Tuning a nanobody against a DUF6894 family protein

The target was a DUF6894 family protein from the Sinorhizobium/Ensifer group: MRRYLFNIYAAGVVSRDEVGRKYPSDGPAVAYGQRIVDELTKDDDYRDAVIDVITASGRLVARLISSEAPLVYHVGQPTRQVSLH

The starting binder was a 122-residue nanobody: EVQLVESGGGVVQPGGSLRLSCAASGFFFRISPLYWYRQAAGIERELIASIFLGEDINYVDSVKGRFTISRDNSENTMYLQMNSLRAEDTGLYYCARPESVLSTDPDDLAYWGQGTLVTVSS

Structure prediction before any mutation:
Amino acid sequence: MRRYLFNIYAAGVVSRDEVGRKYPSDGPAVAYGQRIVDELTKDDDYRDAVIDVITASGRLVARLISSEAPLVYHVGQPTRQVSLH
Amino acid sequence: EVQLVESGGGVVQPGGSLRLSCAASGFFFRISPLYWYRQAAGIERELIASIFLGEDINYVDSVKGRFTISRDNSENTMYLQMNSLRAEDTGLYYCARPESVLSTDPDDLAYWGQGTLVTVSS
Repeated sequence: MRRYLFNIYAAGVVSRDEVGRKYPSDGPAVAYGQRIVDELTKDDDYRDAVIDVITASGRLVARLISSEAPLVYHVGQPTRQVSLH
Repeated sequence: EVQLVESGGGVVQPGGSLRLSCAASGFFFRISPLYWYRQAAGIERELIASIFLGEDINYVDSVKGRFTISRDNSENTMYLQMNSLRAEDTGLYYCARPESVLSTDPDDLAYWGQGTLVTVSS
């Protein structure tokens, strides 16, 4: 079990997670973060919200945006989230 | 600024119903864990219901089947529908949220409303 922190960046506000949650691996932690950002961005005021999933040791696991974010097409496939490993 | 305001309390007969409201502002309402507590005279506050992200709802056994927690994210309002009320349900009812907006630890509750009084009189 590892502790993961979920920092929220929305509408010029930063909410740092000082408690976190324990998951057995990165996958479940990213899934939880994706649920949070998808729910938060249903509020029009927070449609640009970003969530950083970070291990307690400081490793940035993923930077998440809404899975329903408007697509901005470039040559290649658009992505709805960014994982940094 | 975080604000929580309860309403809908009153006097009812045993077996009656009330619907409590918790109007919220000043935080990420849609994703915040939210709680209902009650306090009878002379005792500590008791957790009775919670609603977490994804409609993860929990009740204390004494209210299961009688109380229903819900929220309306478009109105930034949480509700407690109370049916089949009993004398032991009498008390002040509070809504609360944690200091950290994502915390599900009830020891982290830091923002409380002023309470709404429910009296179930025989």

The site on the target combined a helical face (Y32, R35, I36, E39, L40, K42), strand residues (F6, I8, A10, V13, S15, R21) and loop residues (D17, E18, V19, D43, Y46). All structures and binding effects here were computed, and none was tested by experiment.

At the start, the binder's CDR1 loop laid F28 against target I8, A10, S15, L40 and Y46, and I31 against target I36, E39 and L40. Binder R30 formed a salt bridge with target E39 and touched L40 and K42. From CDR2, L53 rested on target R35, I36 and E39, and from CDR3, L102 met target F6, I8 and I36. Each mutant was made from, and compared with, the best design so far, called the baseline.

1. The F28Q/R30F/L53E mutant was predicted to bind far worse. It could not be placed reliably on the target, so its contacts were unknown. The swaps made two hydrophobic contact residues polar and removed the partner of target E39, and any of these changes could have been costly.

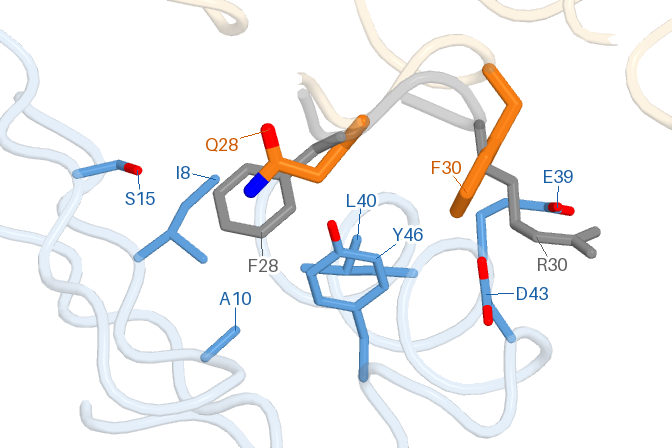
F28Q and R30F near target I8, E39, L40 and Y46, with old side chains gray, new ones orange and target residues blue. These views use one predicted model apiece and draw its polar contacts as dashes; only those that persist from model to model count as bonds in the text.

2. Grafting R30D/T104D onto the baseline loosened its predicted grip. No dependable pose emerged. Binder T104 had only grazed target R21, whereas R30 had paired with target E39, so repulsion between the new D30 and that glutamate was one plausible cause.

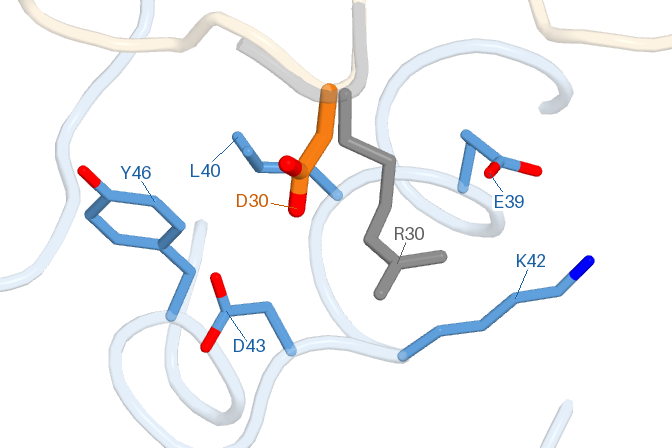
R30D with target E39, L40, K42, D43 and Y46.

3. In the presence of F28L/R30K/L102M, modeled binding appeared diminished. Each swap preserved charge or hydrophobicity, yet the binder's position became uncertain. Side-chain shape may have mattered at one or more of these contacts, but their effects could not be separated.

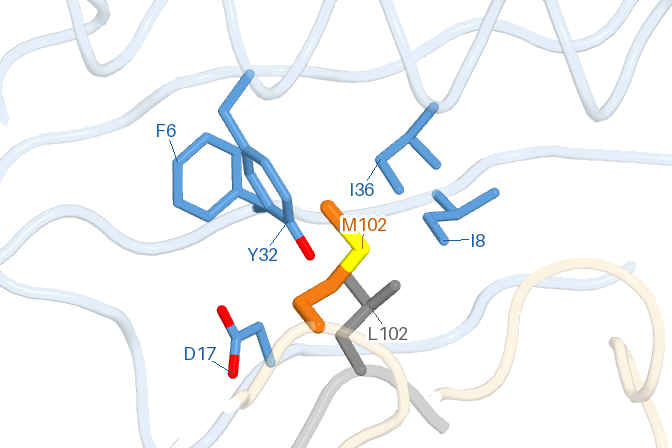
L102M among target F6, I8, D17, Y32 and I36.

4. In this binder, F28L/L102V/S103D hardly altered predicted binding and was not kept. Binder L28 held on to target I8, L40 and Y46 but lost A10 and S15. V102 kept target F6, traded I8 and I36 for G20, R21 and Y32, and made a backbone hydrogen bond to R21, while D103 settled against target V19. Gains may have offset losses.

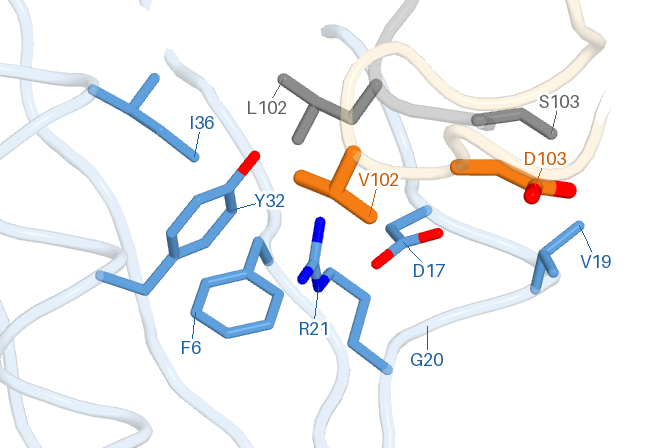
L102V and S103D near target F6, V19, G20, R21 and Y32.

5. For L34M/L102F, the predicted call was no real change in binding. Binder position 34 had no lasting target contact before or after. F102 retained the leucine's partners and also reached target D17, suggesting that a ring fitted there without adding much. The baseline stayed.

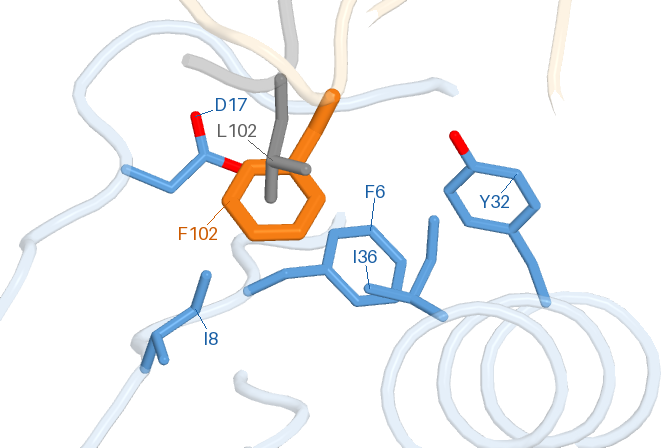
L102F with target F6, I8, D17, Y32 and I36.

6. It seemed that E55D/I57T/T104D was inconsequential for predicted binding. Binder D104 turned a glancing contact with target R21 into a salt bridge, and L102 picked up target D17, while positions 55 and 57 stayed off the target. Exposed charge pairs often gain little because both partners must shed water. The starting design remained the baseline.

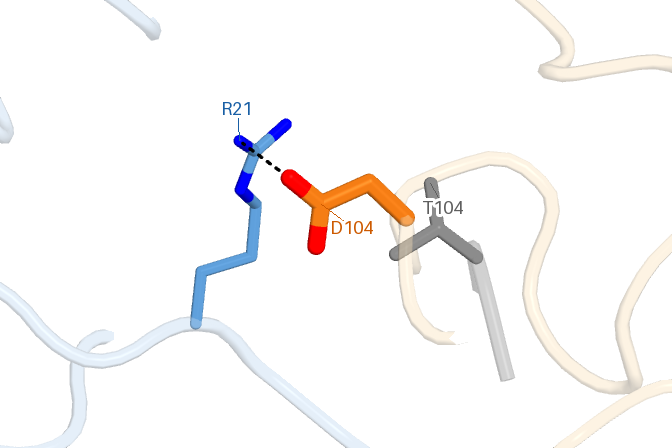
T104D beside target R21.

7. The E99R/L102T mutant was predicted to bind better and became the baseline. Binder T102 gave up target I8 and I36, kept F6, and gained a hydrogen bond to D17 and a backbone hydrogen bond to Y32. Binder E99 had made no stable contact, whereas R99 brushed target E18 and V19. Both swaps plausibly suited this acidic loop, one supplying a hydroxyl and the other a positive charge, but neither could be credited alone.

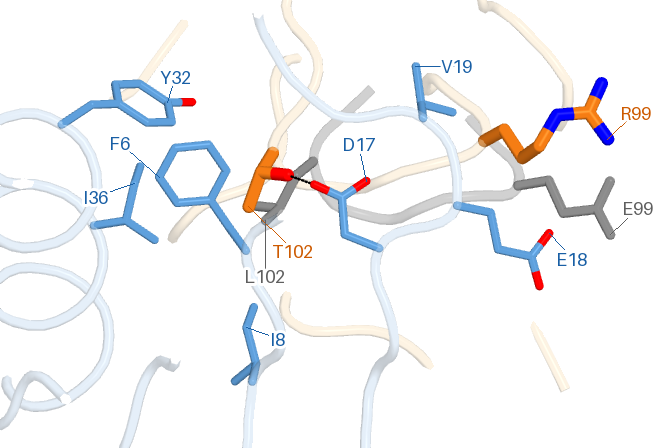
L102T and E99R near target F6, D17, E18, V19 and Y32.

8. Adding L34M/D56E/T104D to the baseline left its predicted grip about the same, and the swaps were dropped. Binder D104 replaced a hydrogen bond to target R21 with a salt bridge, but E56 lost the bridge that D56 had made to target R35. The two effects may have canceled. M34 again had no stable contact.

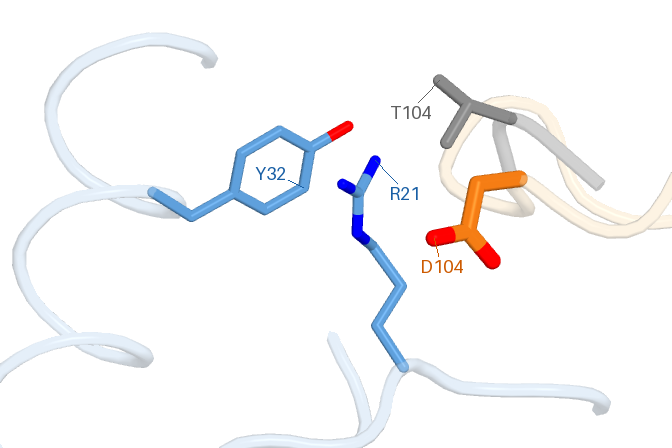
T104D with target R21 and Y32.

9. With L53F/S100D present, computed binding appeared weaker. Binder F53 added target Y32 to the leucine's contacts, and binder F27 and F28 both reached target V13. However, S100 had hydrogen-bonded to target D17, and D100 put a negative charge beside that same acid. The repulsion may have outweighed both the extra packing and a new hydrogen bond to the backbone of target E18, although the larger ring could also have been responsible.

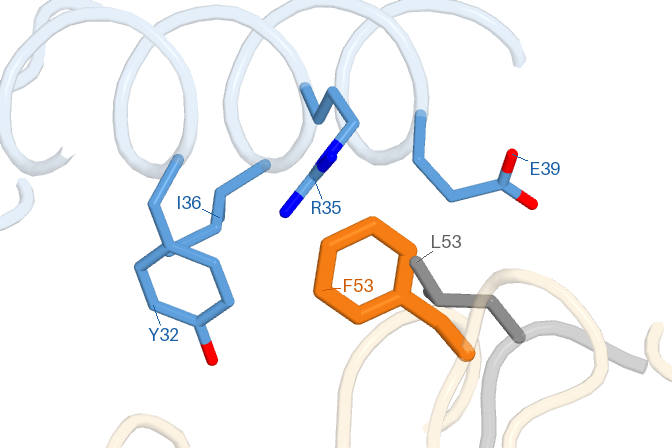
L53F against target Y32, R35, I36 and E39.

10. In this binder, I31N/T102S/S103K sharply reduced predicted binding and left no trustworthy pose. Binder I31 had covered target I36 and L40, a hydrophobic surface that asparagine would suit poorly. S102 lacked threonine's methyl group near target F6, and K103 added positive charge near target R21. Each was only a possible explanation.

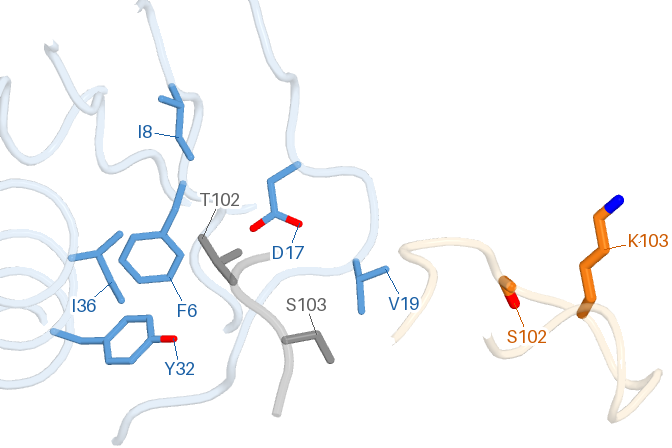
T102S and S103K laid onto the baseline's pose, near target F6, D17, V19 and Y32.

11. For F52D/T102L/T104S, the prediction was reduced binding. Binder D52 exchanged the ring's contacts with target Y32 and I36 for a salt bridge to R21. L102 regained target I8 and I36 and made a backbone hydrogen bond to R21, but lost the bonds to D17 and Y32. S104 lost the hydrogen bond to target R21. The new contacts apparently did not repay the losses.

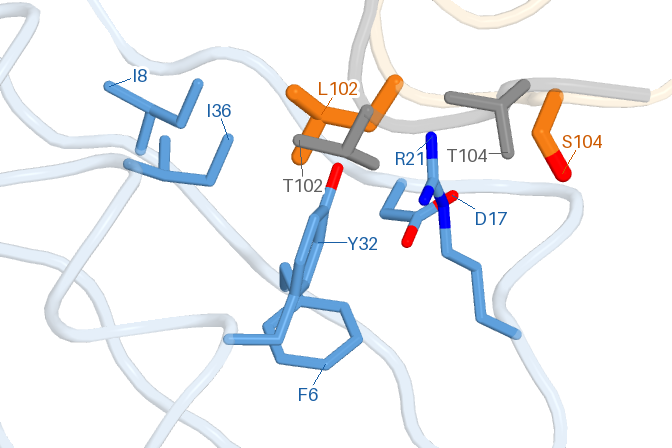
T102L and T104S among target F6, I8, D17, R21, Y32 and I36.

12. Placed in the baseline, F52L/T104D seemed favorable to predicted binding, and both swaps were carried forward. Binder D104 formed its salt bridge with target R21, and L52 withdrew from target Y32 and I36. Binder L53 now reached target Y32, and F28 reached target V13. Since T104D had appeared in two neutral mutants, the benefit may have depended on this repacking, or on the absence of its earlier companions.

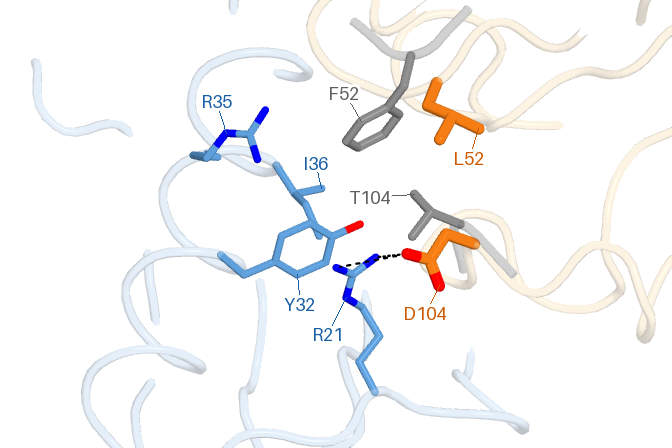
T104D and F52L with target R21, Y32, R35 and I36.

13. The E55D/T102V mutant was expected to bind about as well as the baseline, which stayed. Binder V102 lost the hydrogen bond to target D17 but still touched it, and kept F6, I36 and the backbone bond to Y32. Position 55 remained out of contact. Valine resembles threonine in shape, so a compact, branched side chain may have mattered more than the hydroxyl.

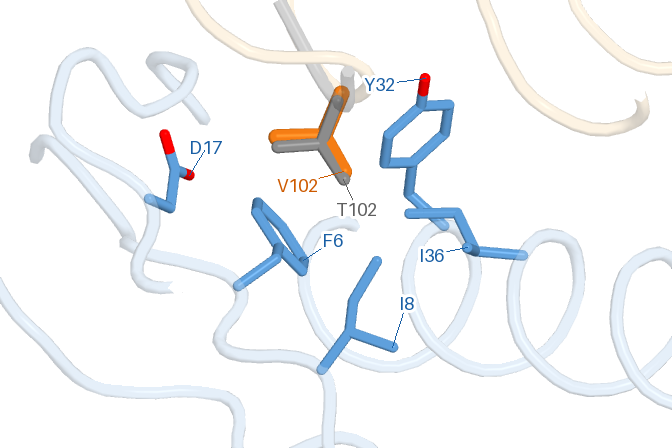
T102V near target F6, I8, D17, Y32 and I36.

14. Grafting R30K/S100K onto the baseline greatly loosened its predicted grip, and no reliable placement was found. Binder R30 had bridged to target E39, while S100 had bonded to target D17 and lain against V19. Lysine may have been a poor substitute for arginine's broad charged tip, or too long for the serine's place. Every mutant that replaced R30 had fared worse, though always with other swaps.

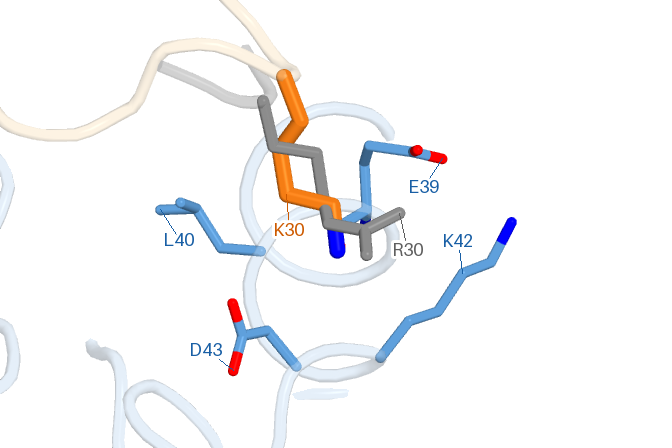
R30K beside target E39, L40, K42 and D43.

15. In the presence of S32A/G54E, modeled binding appeared enhanced, and this mutant became the baseline. Binder G54 had scarcely reached target R35, whereas E54 lay against it and formed a salt bridge. Binder position 32 had no stable contact either way, and L53 lost target Y32. The new charge pair was the likeliest cause, though it was not tested alone.

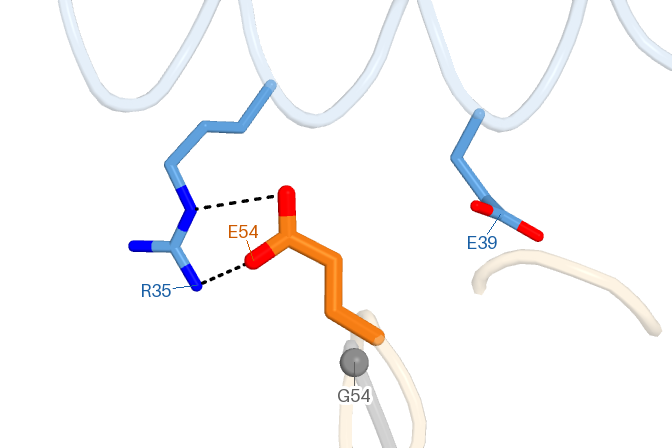
G54E with target R35 and E39.

16. In this binder, I57T/N58K did not appreciably alter predicted binding and was set aside. Neither position engaged the target before or after. Binder E55 came close to the like-charged target E39, with no evident net cost.

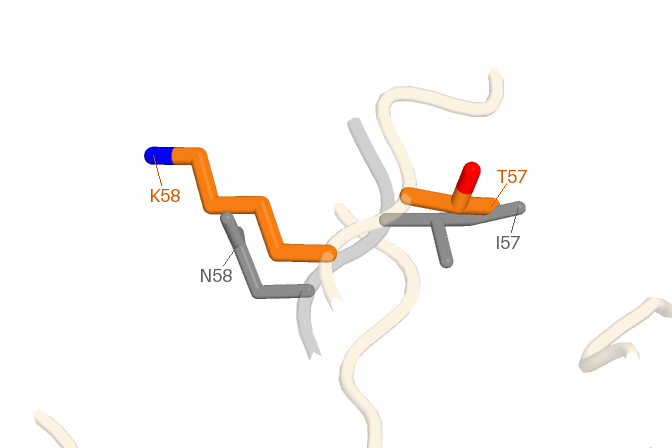
I57T and N58K, with no target residue close enough to be drawn.

17. For L53Y/D108S, the predicted call was much weaker binding. Binder Y53 added target Y32 and a hydrogen bond to R35, and D104 gained packing against target R21. Meanwhile, T102 lost target I36, and position 108 lost a faint contact with target V19. The bulky tyrosine may have disturbed the seating of CDR3, but the contacts did not explain so large a drop.

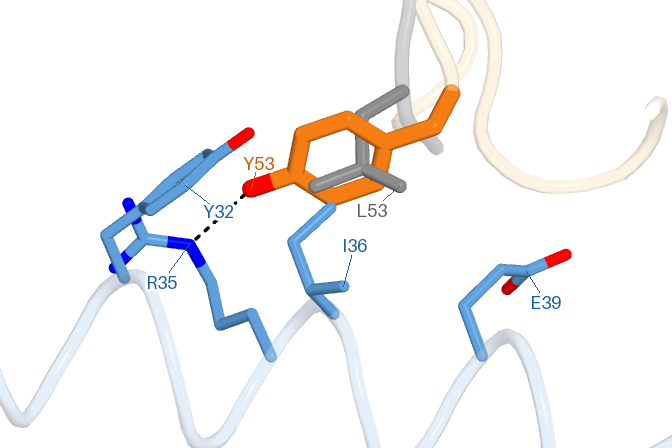
L53Y against target Y32, R35, I36 and E39.

18. It seemed that P33S/E55D/A110D was favorable to predicted binding, and all three swaps joined the baseline. None of these binder positions held a stable target contact before or after, so the contacts offered no explanation. Replacing a proline can change how a loop sits, but that remained conjecture.

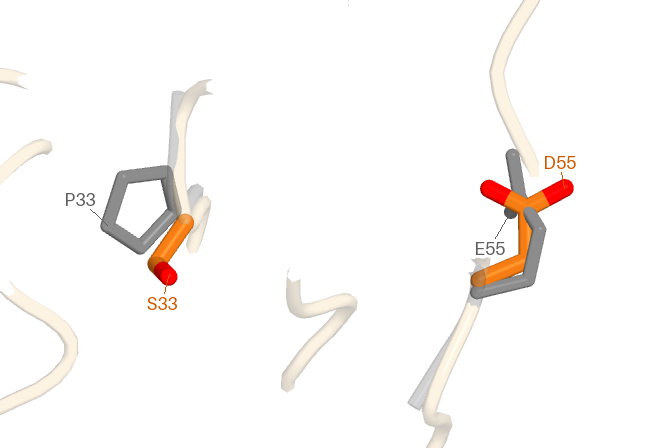
P33S and E55D, with no target residue near enough to be drawn.

19. The L53E/D104W mutant was predicted to bind far worse. Binder L53 had by then rested on target Y32, R35, I36 and E39, and E53 exchanged that packing for salt bridges to R21 and R35. W104 touched target R21 but could not pair with its charge. Binder T102 left target F6 and I36, gaining packing on Y32 and a backbone bond to R21. The new bridges apparently could not make up for the lost hydrophobic contacts and the D104 pair.

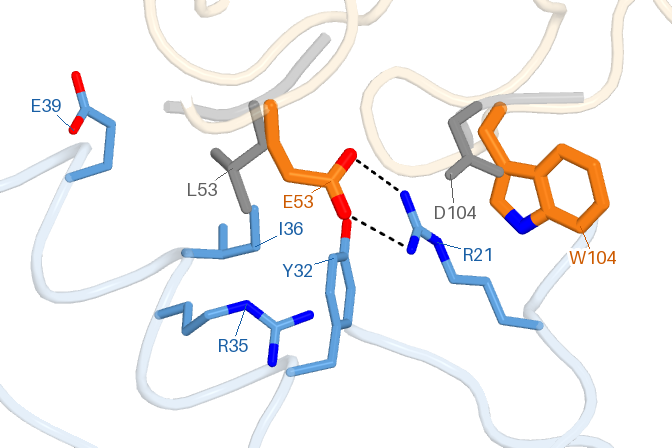
L53E and D104W with target R21, Y32, R35, I36 and E39.

The best design overall was mutant 18, which carried S32A/P33S/F52L/G54E/E55D/E99R/L102T/T104D/A110D. It was predicted to bind far better than the starting design, and its interface was modeled with confidence.

Its sequence was: EVQLVESGGGVVQPGGSLRLSCAASGFFFRIASLYWYRQAAGIERELIASILLEDDINYVDSVKGRFTISRDNSENTMYLQMNSLRAEDTGLYYCARPRSVTSDDPDDLDYWGQGTLVTVSS

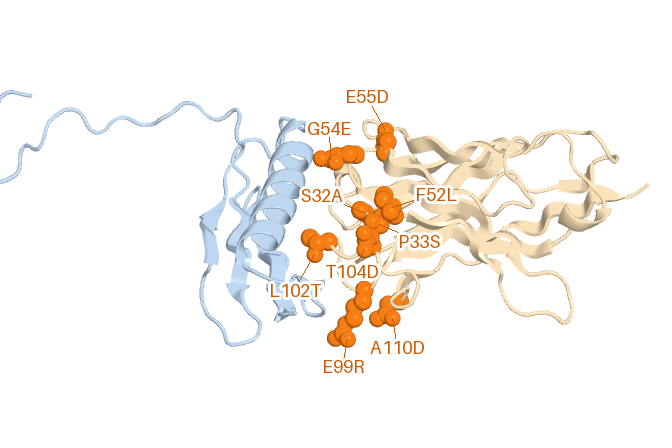
The whole final complex, with the target pale blue, the binder pale orange and side chains that differ from the start as orange spheres.

Taken together, the predictions favored a hydrophobic center bordered by matched charges. In that center, binder F28 covered target I8, L40 and Y46, I31 covered target I36 and L40, and L53 lay along the target helix. Leucine was the preferred residue at 53, since every mutant with an acid or a ring there did worse. At binder position 102, against target F6 and I36, the predictions favored a small branched side chain, with valine serving about as well as threonine.

Around the center, the favored design paired binder R30 with target E39, binder E54 with target R35, binder R99 with target E18, and binder D104 with target R21. The small, polar S100 bonded to target D17 and, with R99 and D108, rested on target V19.

The predictions argued against replacing binder R30, making positions 28 or 31 polar, putting a charge at 100, or giving up central packing for extra salt bridges. Because every mutant combined swaps, these preferences were inferences. The most consistent was to keep the hydrophobic contacts of F28, I31 and L53 and add complementary charge at their margins.